# Shaping a nanobody against a bacterial inner membrane protein

The target is an inner membrane protein from Gammaproteobacteria, possibly a single domain of it. The site is largely helical, with adjoining loops, and mixes hydrophobic and charged side chains.

Target sequence: MKLKNYVGDLNGGSLLIAETRIIASVQLEKLSEEQWKQRIVKDNILQKKSAQTSLRFANVIRKRLKAMGDIYTQALLDVSDRAYVQLLLAGFIVQSPIIADFMREWLAEAKRTYKPAISAHAWGDFIQDRSRVFPVLADYSEATQKKMGSNVIKALVDAGYLNSSRQRQLQVVYLLPEVIATLRQINKQELIAVMECTQ

Starting nanobody: QVQLVESGGGLVQAGGSLRLSCAASGSLYGVVVVGWYRQAPGKERELVAAIYRYSSRTYYADSVKGRFTISRDNAKNTVYLQMNSLKPEDTAVYYCAAGGSKRNLDYWGQGTQVTVSS

Predicted complex (target, then binder):
């Protein structure tokens, strides 16, 4: 797996909970690039302060939605808020597969060994460990590694795996039936074990 | 905080038509779906029709397909339900509701009565 595909996009934002449903509703219309830019920039449907910020968020989300497909995108508009956030995490993992390894090796391991929390240094330690397989990971600046970690930790807090970014206390997560059904329908059922931390 | 106000209900003979309006005010950020629910006496509330705020996508319950049309006027923040070929079974209180998905509608209007006489 190429490094760019493994890391994906950890800096473009976390789950983007408020923004993703807005973009999902537009994505299903199959707009031209000109129509897309009209909705994001002129109509400012994400209500951001600048066109640059609007386009950055919209394009990150667009890529996630394209990778997961139309069945997933429609499900985001049909499910409960709790299922929505779980599906957003699934899409984030597909965009950035490195998150799955962090979940397997830090969250699931902490759960299996009955640790109450993960440390403040967990992401940094994970990146250092992972650089044995992908040496170029060590080339990210300390600031970039911290930003990546902040986005991943925020996603895990929002999805209910951690109680807060500061305390990082582990919480049990079971995927909702409608999330499991969607993942199976799009042939991403391998994510179920990862997201329930059962490895 | 979103406020929804329905209007346009009333008494109509079978086969007739009514047009319901739902005017929205307040901050609509995060509202992606606006829909109409109805509740007849002794029955559960059911989703009748829904429209997506940022697209042309719509949903209709099977019982109203071909007879009801949902539409919106974004300039007025208003959603409409055109109800044609009305039947006595359509008699209910109709509620406007809004939220992030069809299954999570956080904001509800007070409802408007629609009565269809035979």
């Amino acid at each position: 797996m190429k490094l760019k595909n493994y890391v994906g996009d950890l800096n473009g934002g976390s789950l983007l909970i408020a923004e993703t449903r807005i973009i999902a509703s537009v994505q299903l219309e199959k707009l031209s690039e000109e129509q897309w830019k009209q909705r994001i920039v002129k109509d400012n449907i994400l209500q951001k302060k600048s066109a640059q910020t609007s386009l950055r968020f919209a394009n990150v989300i667009r890529k996630r939605l394209k990778a997961m497909g139309d069945i997933y995108t429609q499900a985001l508009l049909d499910v409960s808020d709790r299922a929505y956030v779980q599906l957003l995490l699934a899409g984030f993992i597909v965009q950035s597969p490195i998150i799955a390894d962090f979940m397997r090796e830090w969250l699931a391991e902490a759960k299996r060994t009955y640790k109450p929390a993960i440390s403040a240094h967990a992401w940094g330690d994970f990146i250092q460990d992972r650089s044995r397989v992908f040496p170029v990971l060590a080339d990210y600046s300390e600031a970039t590694q911290k930003k990546m970690g902040s986005n991943v930790i925020k996603a895990l807090v929002d999805a209910g795996y951690l109680n807060s970014s500061r305390q990082r206390q582990l919480q049990v997560v079971y995927l909702l039936p409608e999330v499991i059904a969607t993942l199976r329908q799009i042939n991403k059922q391998e994510l179920i074990a990862v997201m329930e931390c059962t490895q | 905080q979103v406020q929804l106000v329905e209007s346009g209900g009333g008494l109509v003979q079978a086969g007739g038509s009514l047009r319901l309006s739902c005017a929205a005010s307040g901050s609509l950020y995060g509202v992606v779906v606006v829909g109409w629910y109805r509740q007849a006496p002794g029955k559960e509330r059911e989703l009748v029709a829904a429209i997506y705020r940022y697209s042309s996508r719509t949903y209709y319950a099977d019982s109203v397909k071909g007879r009801f049309t949902i539409s919106r006027d974004n300039a007025k923040n208003t959603v409409y339900l055109q109800m044609n070929s009305l039947k006595p079974e359509d008699t209910a209180v109709y509620y406007c509701a809004a939220g992030g998905s069809k299954r999570n509608l956080d904001y509800w209007g007070q409802g408007t009565q629609v009565t269809v006489s035979s």

Numbering is sequential along each chain and follows no antibody scheme. Every structure and binding outcome here is computed rather than measured.

Initially, the binder's CDR1 loop lies against target Ala18, Arg21 and Ile22. CDR2 reaches target Ile22, Glu29, Ile45 and Leu77, while CDR3 follows the target from Leu77 to Asp81. Each trial makes two edits to the parent sequence, the best binder so far, so neither edit can take sole credit or blame.

## The three loops and their target surfaces

Trial 1, V32T with S101D, is predicted to weaken binding greatly. In the parent, binder Val32 rests against target Arg21 and Ile22, and binder Ser101 against target Leu77 and Asp78. The variant cannot be placed reliably. Plausibly, threonine makes a hydrophobic contact more polar while aspartate repels target Asp78.

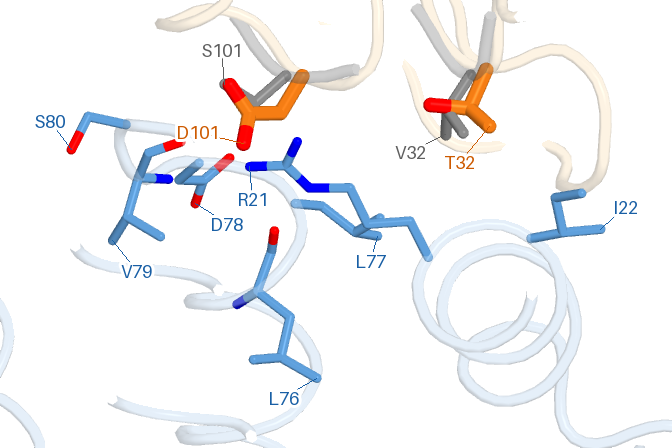
V32T and S101D on the parent's pose near target Arg21, Ile22 and Asp78, with old side chains gray, new ones orange and target residues blue. Here and below, any dashes link polar atoms that lie close in one sampled model; a bond that most other predictions lack is treated as absent in the text.

Trial 2 pairs Y54F with N104A and is predicted to improve binding. Binder Phe54 keeps tyrosine's contacts with target Ile22 and Ile45, suggesting that the hydroxyl is dispensable. Binder Ala104 gives up a hydrogen bond to target Asp81 and settles against Ser80, while binder Lys102 gains packing with target Asp78. Both edits are carried forward.

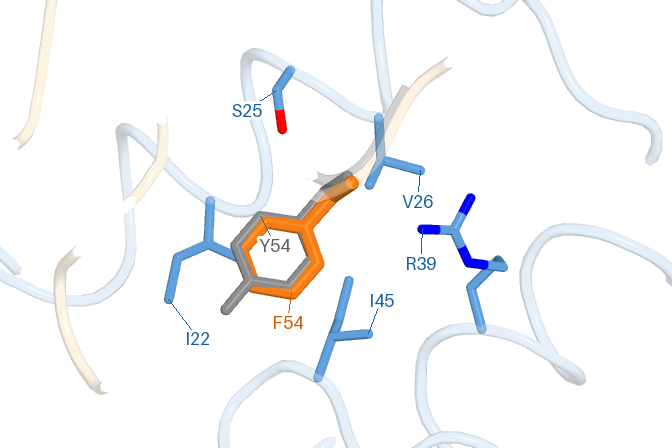
Y54F beside target Ile22, Arg39 and Ile45.

In trial 3, R103K and D106N are predicted to strengthen binding. Binder Lys103 preserves the salt bridge to target Glu178. Binder Asn106 hydrogen-bonds to target Asp81, probably relieving repulsion between two carboxylates. Farther away, binder Tyr29 gains hydrogen bonds to target Glu19 and Lys48. Both edits join the parent sequence.

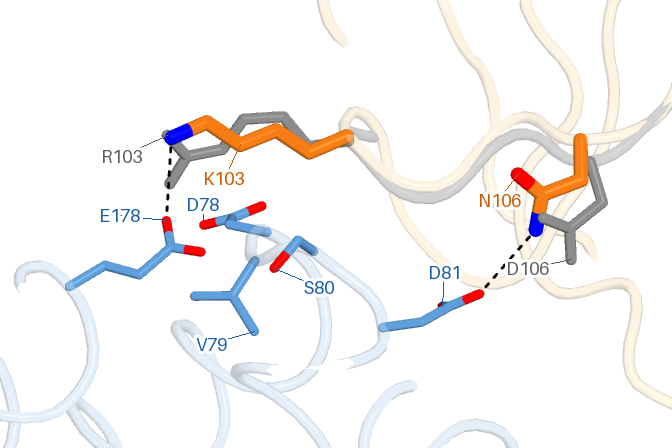
R103K and D106N near target Asp81 and Glu178.

## CDR1 and CDR2 around target Ile22

Trial 4, F54I with S55N, is predicted to be very damaging. Binder Ile54 still touches target Ile22 but loses Ile45, perhaps lacking the ring's reach. Binder Asn55 adds a hydrogen bond to the backbone of target Ser25, yet binder Tyr29 and Ser56 lose theirs. A new bond need not mean a better interface.

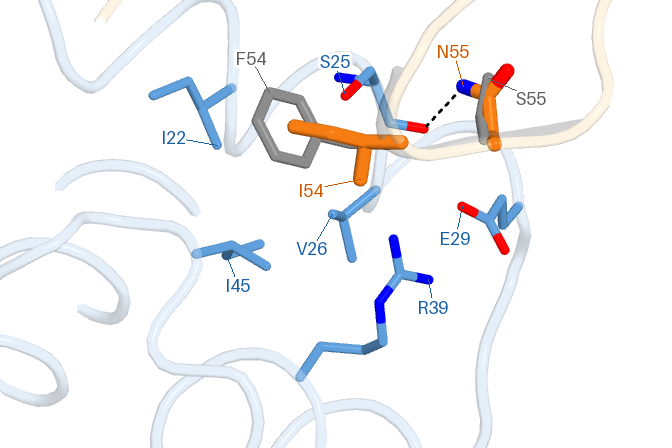
F54I and S55N among target Ile22, Ser25 and Ile45.

Y29K and S101T, in trial 5, are predicted to impair binding severely. Binder Tyr29 contacts target Ala18, Glu19, Gln47 and Lys48, whereas lysine finds no lasting partner. Binder Thr101 loses serine's hydrogen bond to target Arg21 and its contact with Asp78, possibly because the branched side chain fits poorly.

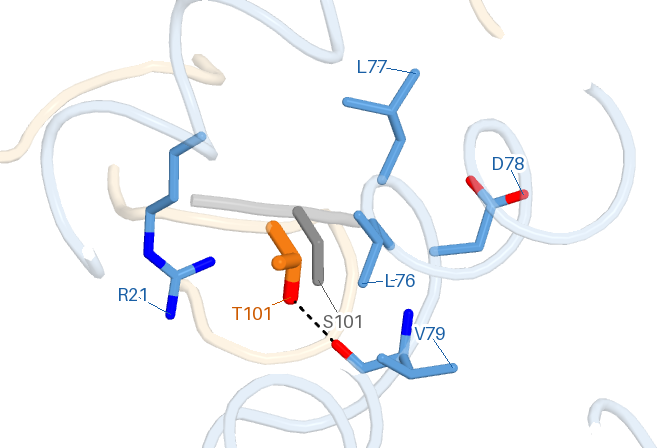
S101T near target Arg21, Leu77 and Asp78.

Trial 6 combines Y29S and F54R, which are predicted to weaken binding sharply. No dependable arrangement of the complex emerges. Two aromatic rings disappear, and arginine would bring a charge against the hydrophobic target Ile22 and Ile45.

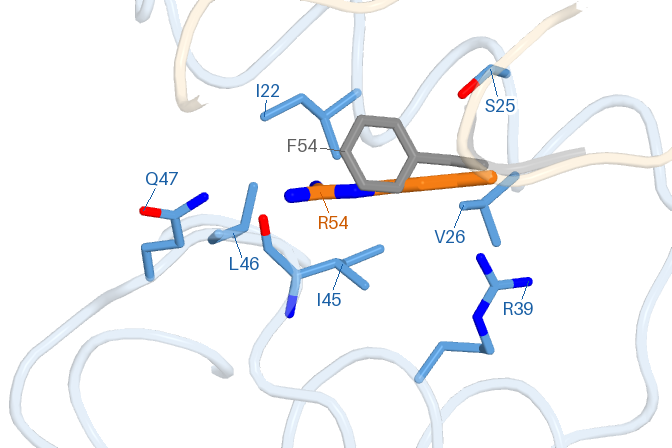
F54R on the parent's pose beside target Ile22 and Ile45.

## CDR2 and CDR3 around target Leu77

In trial 7, R57K with K103E is predicted to impair binding. Binder Lys57 retains the hydrogen bond to target Gln74. Binder Glu103 still lies against target Asp78 and Val79 but loses the salt bridge to Glu178, making charge reversal on this acidic surface the likelier cause.

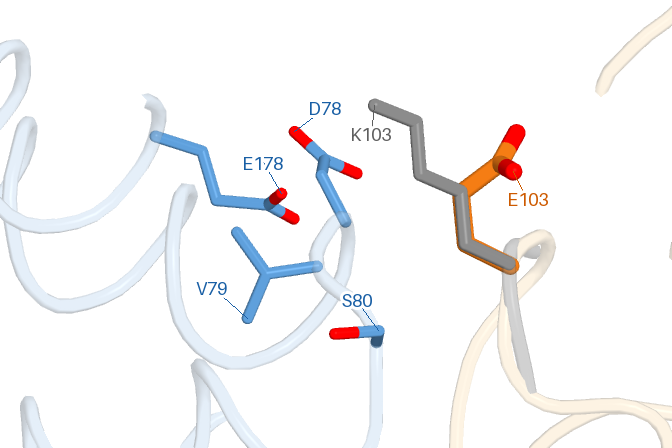
K103E near target Asp78, Val79 and Glu178.

Trial 8, R57L with S101K, is predicted to be highly damaging. The binder's position becomes uncertain, so new contacts cannot be read. Leucine cannot reproduce arginine's hydrogen bond to target Gln74, and lysine may be too long for serine's place beside the positive target Arg21.

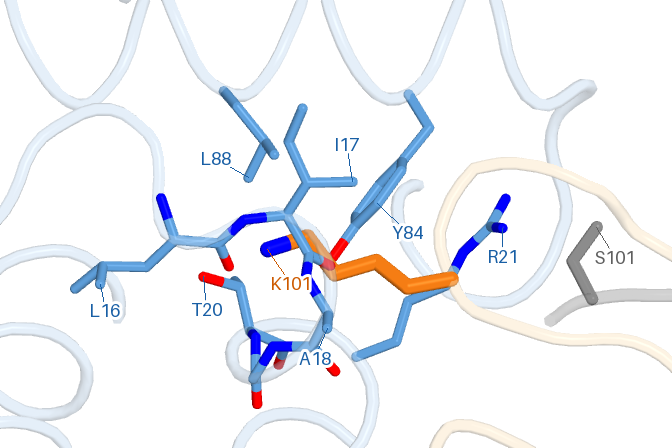
S101K on the parent's pose, with target Ile17, Arg21 and Tyr84.

The edits of trial 9, Y52L and S101L, are predicted to weaken binding greatly. In the parent, binder Tyr52 hydrogen-bonds to the backbone of target Leu77, and binder Ser101 to that of target Val79. Leucine side chains can make neither bond, which may help explain why the variant finds no convincing fit.

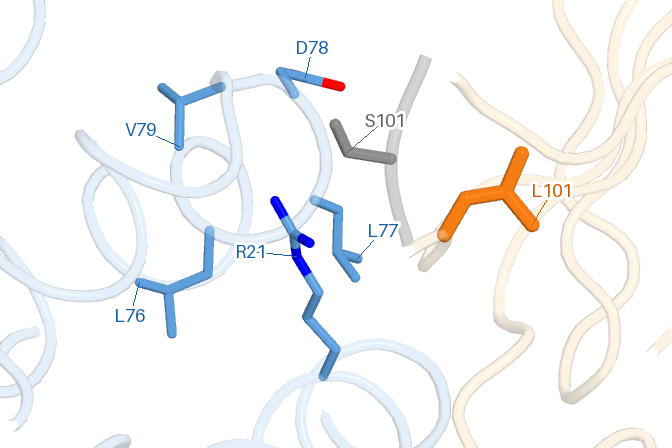
S101L on the parent's pose near target Arg21, Leu77 and Val79.

Trial 10 brings Y52R and the reversion F54Y, and is predicted to impair binding markedly. Binder Arg52 touches target Leu77 but loses the hydrogen bond to its backbone, and binder Ser101 loses its bond to target Arg21. Binder Tyr54 keeps phenylalanine's contacts, so suspicion falls mainly on exchanging the ring at 52 for a flexible, charged chain.

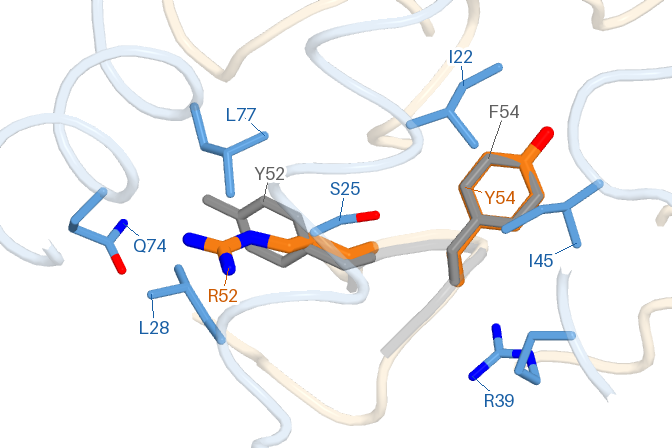
Y52R and F54Y with target Ile22, Ile45 and Leu77.

Trial 11 brings Y52W and S101G, and is predicted to be advantageous. Binder Trp52 stays against target Leu77 without tyrosine's hydrogen bond. Binder Gly101 gives up serine's bonds and only grazes target Arg21 and Leu77, while binder Lys102 regains packing with target Asp78. These contacts do not readily explain the gain, though a broader ring and a more flexible loop may fit better. Both edits enter the parent sequence.

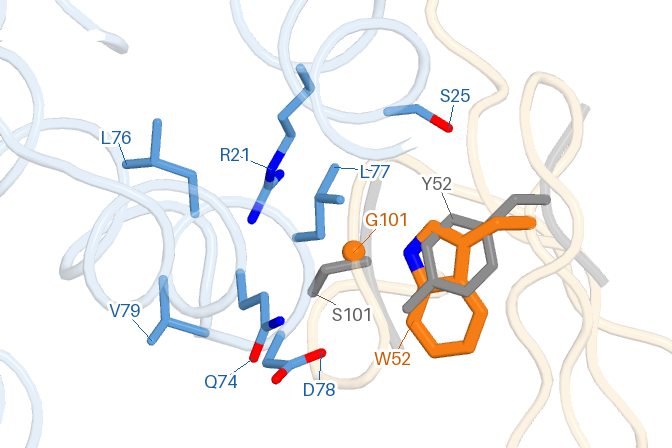
Y52W and S101G near target Arg21, Leu77 and Asp78.

## The flanks of the site and target Arg21

F54I and N106L, in trial 12, are predicted to be severely damaging. The complex has no trustworthy geometry. The edits remove the ring spanning target Ile22 and Ile45 and the amide bonded to target Asp81, probably loosening both flanks at once.

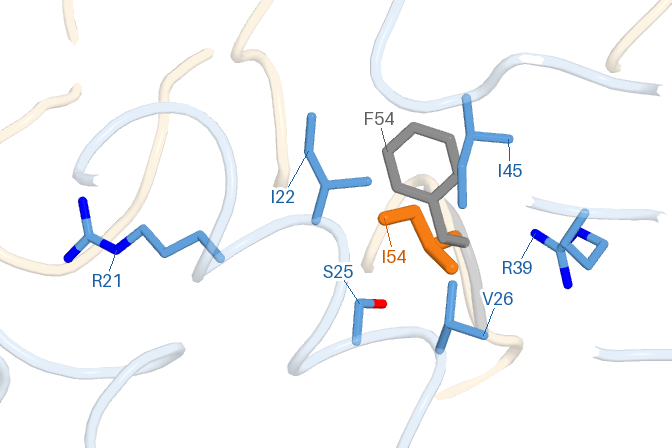
F54I on the parent's pose beside target Ile22 and Ile45.

In trial 13, G100Q with K103N is predicted to weaken binding substantially. Binder Gln100 keeps its backbone hydrogen bond to target Arg21. Binder Asn103 bonds to the backbone of target Asp78 but loses lysine's packing there and on Val79, along with the Glu178 salt bridge. A short, neutral side chain seems a poor substitute, although CDR1 also loses contact with target Ala18 and Arg21.

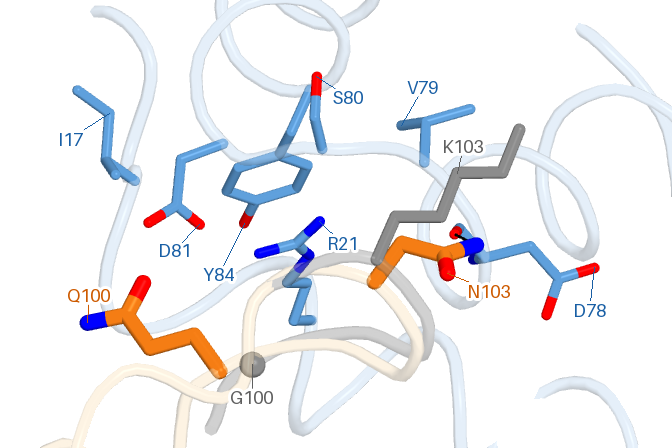
G100Q and K103N near target Arg21, Asp78 and Val79.

Trial 14, G100K with G101N, is predicted to impair binding greatly. The parent's two glycines lie close to target Arg21, and the variant cannot be positioned with confidence. Added side chains may crowd or stiffen the loop, and lysine may repel that arginine.

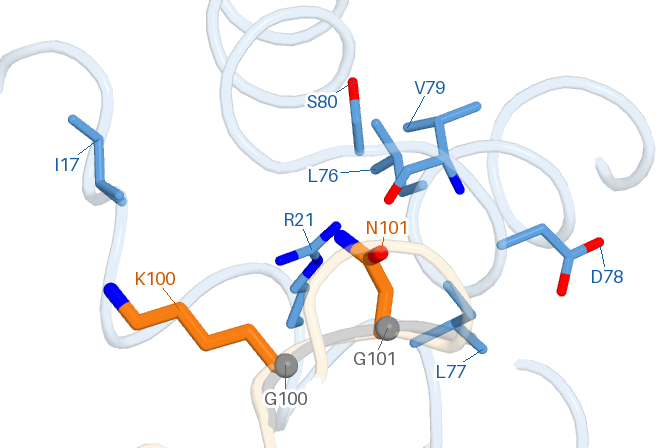
G100K and G101N on the parent's pose near target Arg21 and Leu77.

S56K and R57S, in trial 15, are predicted to be very damaging. Binder Lys56 keeps the backbone hydrogen bond to target Glu29 and adds packing against it. Binder Arg57, however, forms a salt bridge with target Asp78 in this parent, whereas serine merely brushes target Ser25. That loss probably outweighs the added contact.

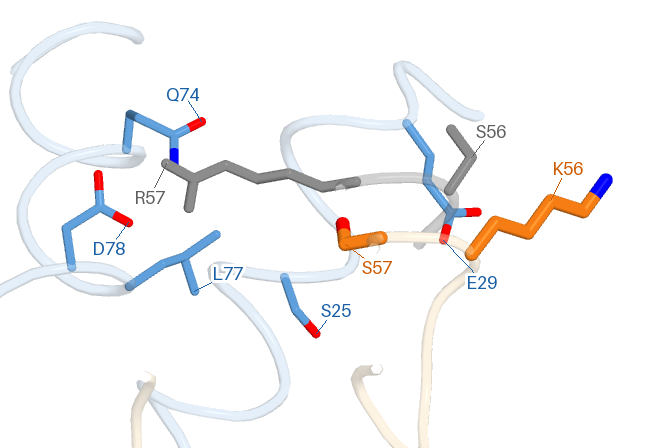
S56K and R57S with target Ser25, Glu29 and Asp78.

## CDR3 along target Leu77 to Asp81

Trial 16 pairs G100R with K102L and is predicted to weaken binding sharply. In the parent, binder Lys102 pairs backbone to backbone with target Leu77 and leans against Asp78. The variant's placement is unresolved, but it plausibly suffers from removing a positive charge near target Asp78 and adding one near Arg21.

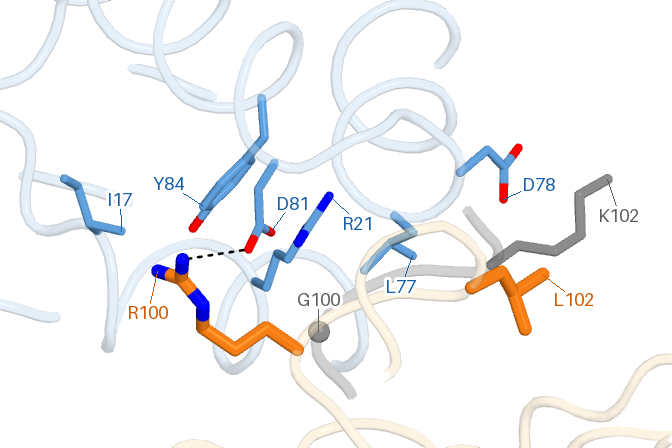
G100R and K102L on the parent's pose near target Arg21, Leu77 and Asp78.

In trial 17, G101W and A104D are predicted to be highly damaging. No reliable complex is available to inspect. Tryptophan may not fit where glycine sits, and aspartate replaces a methyl group touching target Ser80 with a negative charge near target Asp81.

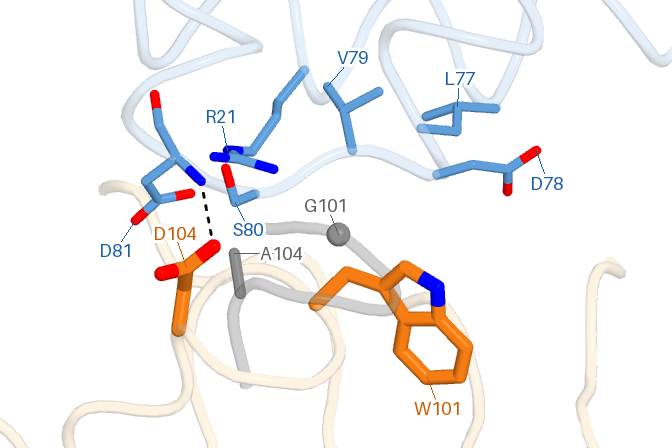
G101W and A104D with target Arg21, Ser80 and Asp81.

Trial 18, K103P with N106L, is predicted to impair binding severely. The binder's orientation is left in doubt. Proline lacks both the charge that pairs with target Glu178 and a backbone NH, which may matter for pairing with target Asp78. Leucine's side chain cannot hydrogen-bond to target Asp81.

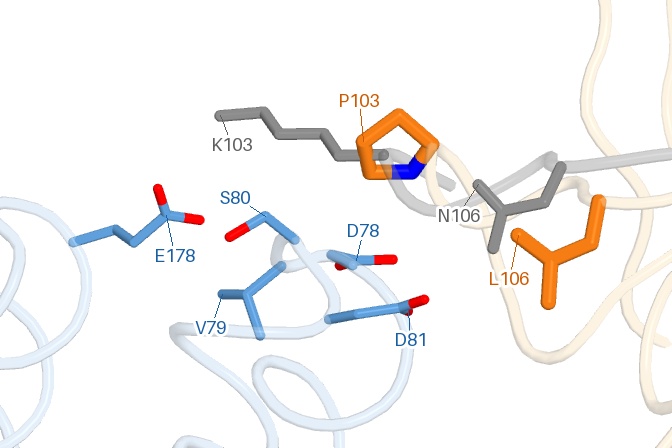
K103P and N106L on the parent's pose near target Asp78, Asp81 and Glu178.

## The whole interface

The best design comes from trial 11 and carries Y52W, Y54F, S101G, R103K, N104A and D106N. Together these edits are predicted to strengthen binding greatly over the start, with moderate confidence in the modelled interface.

Final nanobody: QVQLVESGGGLVQAGGSLRLSCAASGSLYGVVVVGWYRQAPGKERELVAAIWRFSSRTYYADSVKGRFTISRDNAKNTVYLQMNSLKPEDTAVYYCAAGGGKKALNYWGQGTQVTVSS

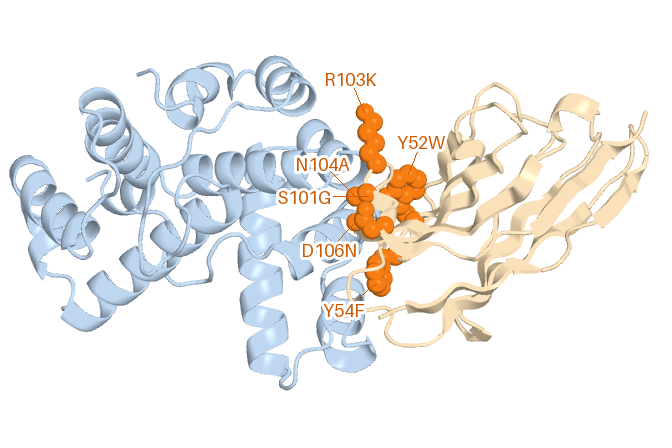
The final complex, with the target pale blue, the binder pale orange and side chains that differ from the start as orange spheres.

The predictions favor aromatic binder residues on the target's hydrophobic patches: Trp52 on target Leu77, Phe54 across target Ile22 and Ile45, and Tyr29 on target Ala18. They favor long, positive side chains at binder positions 57, 102 and 103, facing target Asp78 and Glu178. Beside target Ser80 and Asp81, they prefer a small residue at binder position 104 and a neutral hydrogen-bonding one at 106. Near target Arg21, the binder fares best with glycine at 100 and glycine or serine at 101.

Since the edits come in pairs, each preference is an inference. With that caution, the predictions argue against bulk at binder positions 100 and 101, loss of the aromatic rings, and acidic CDR3 side chains facing the target's acidic surface.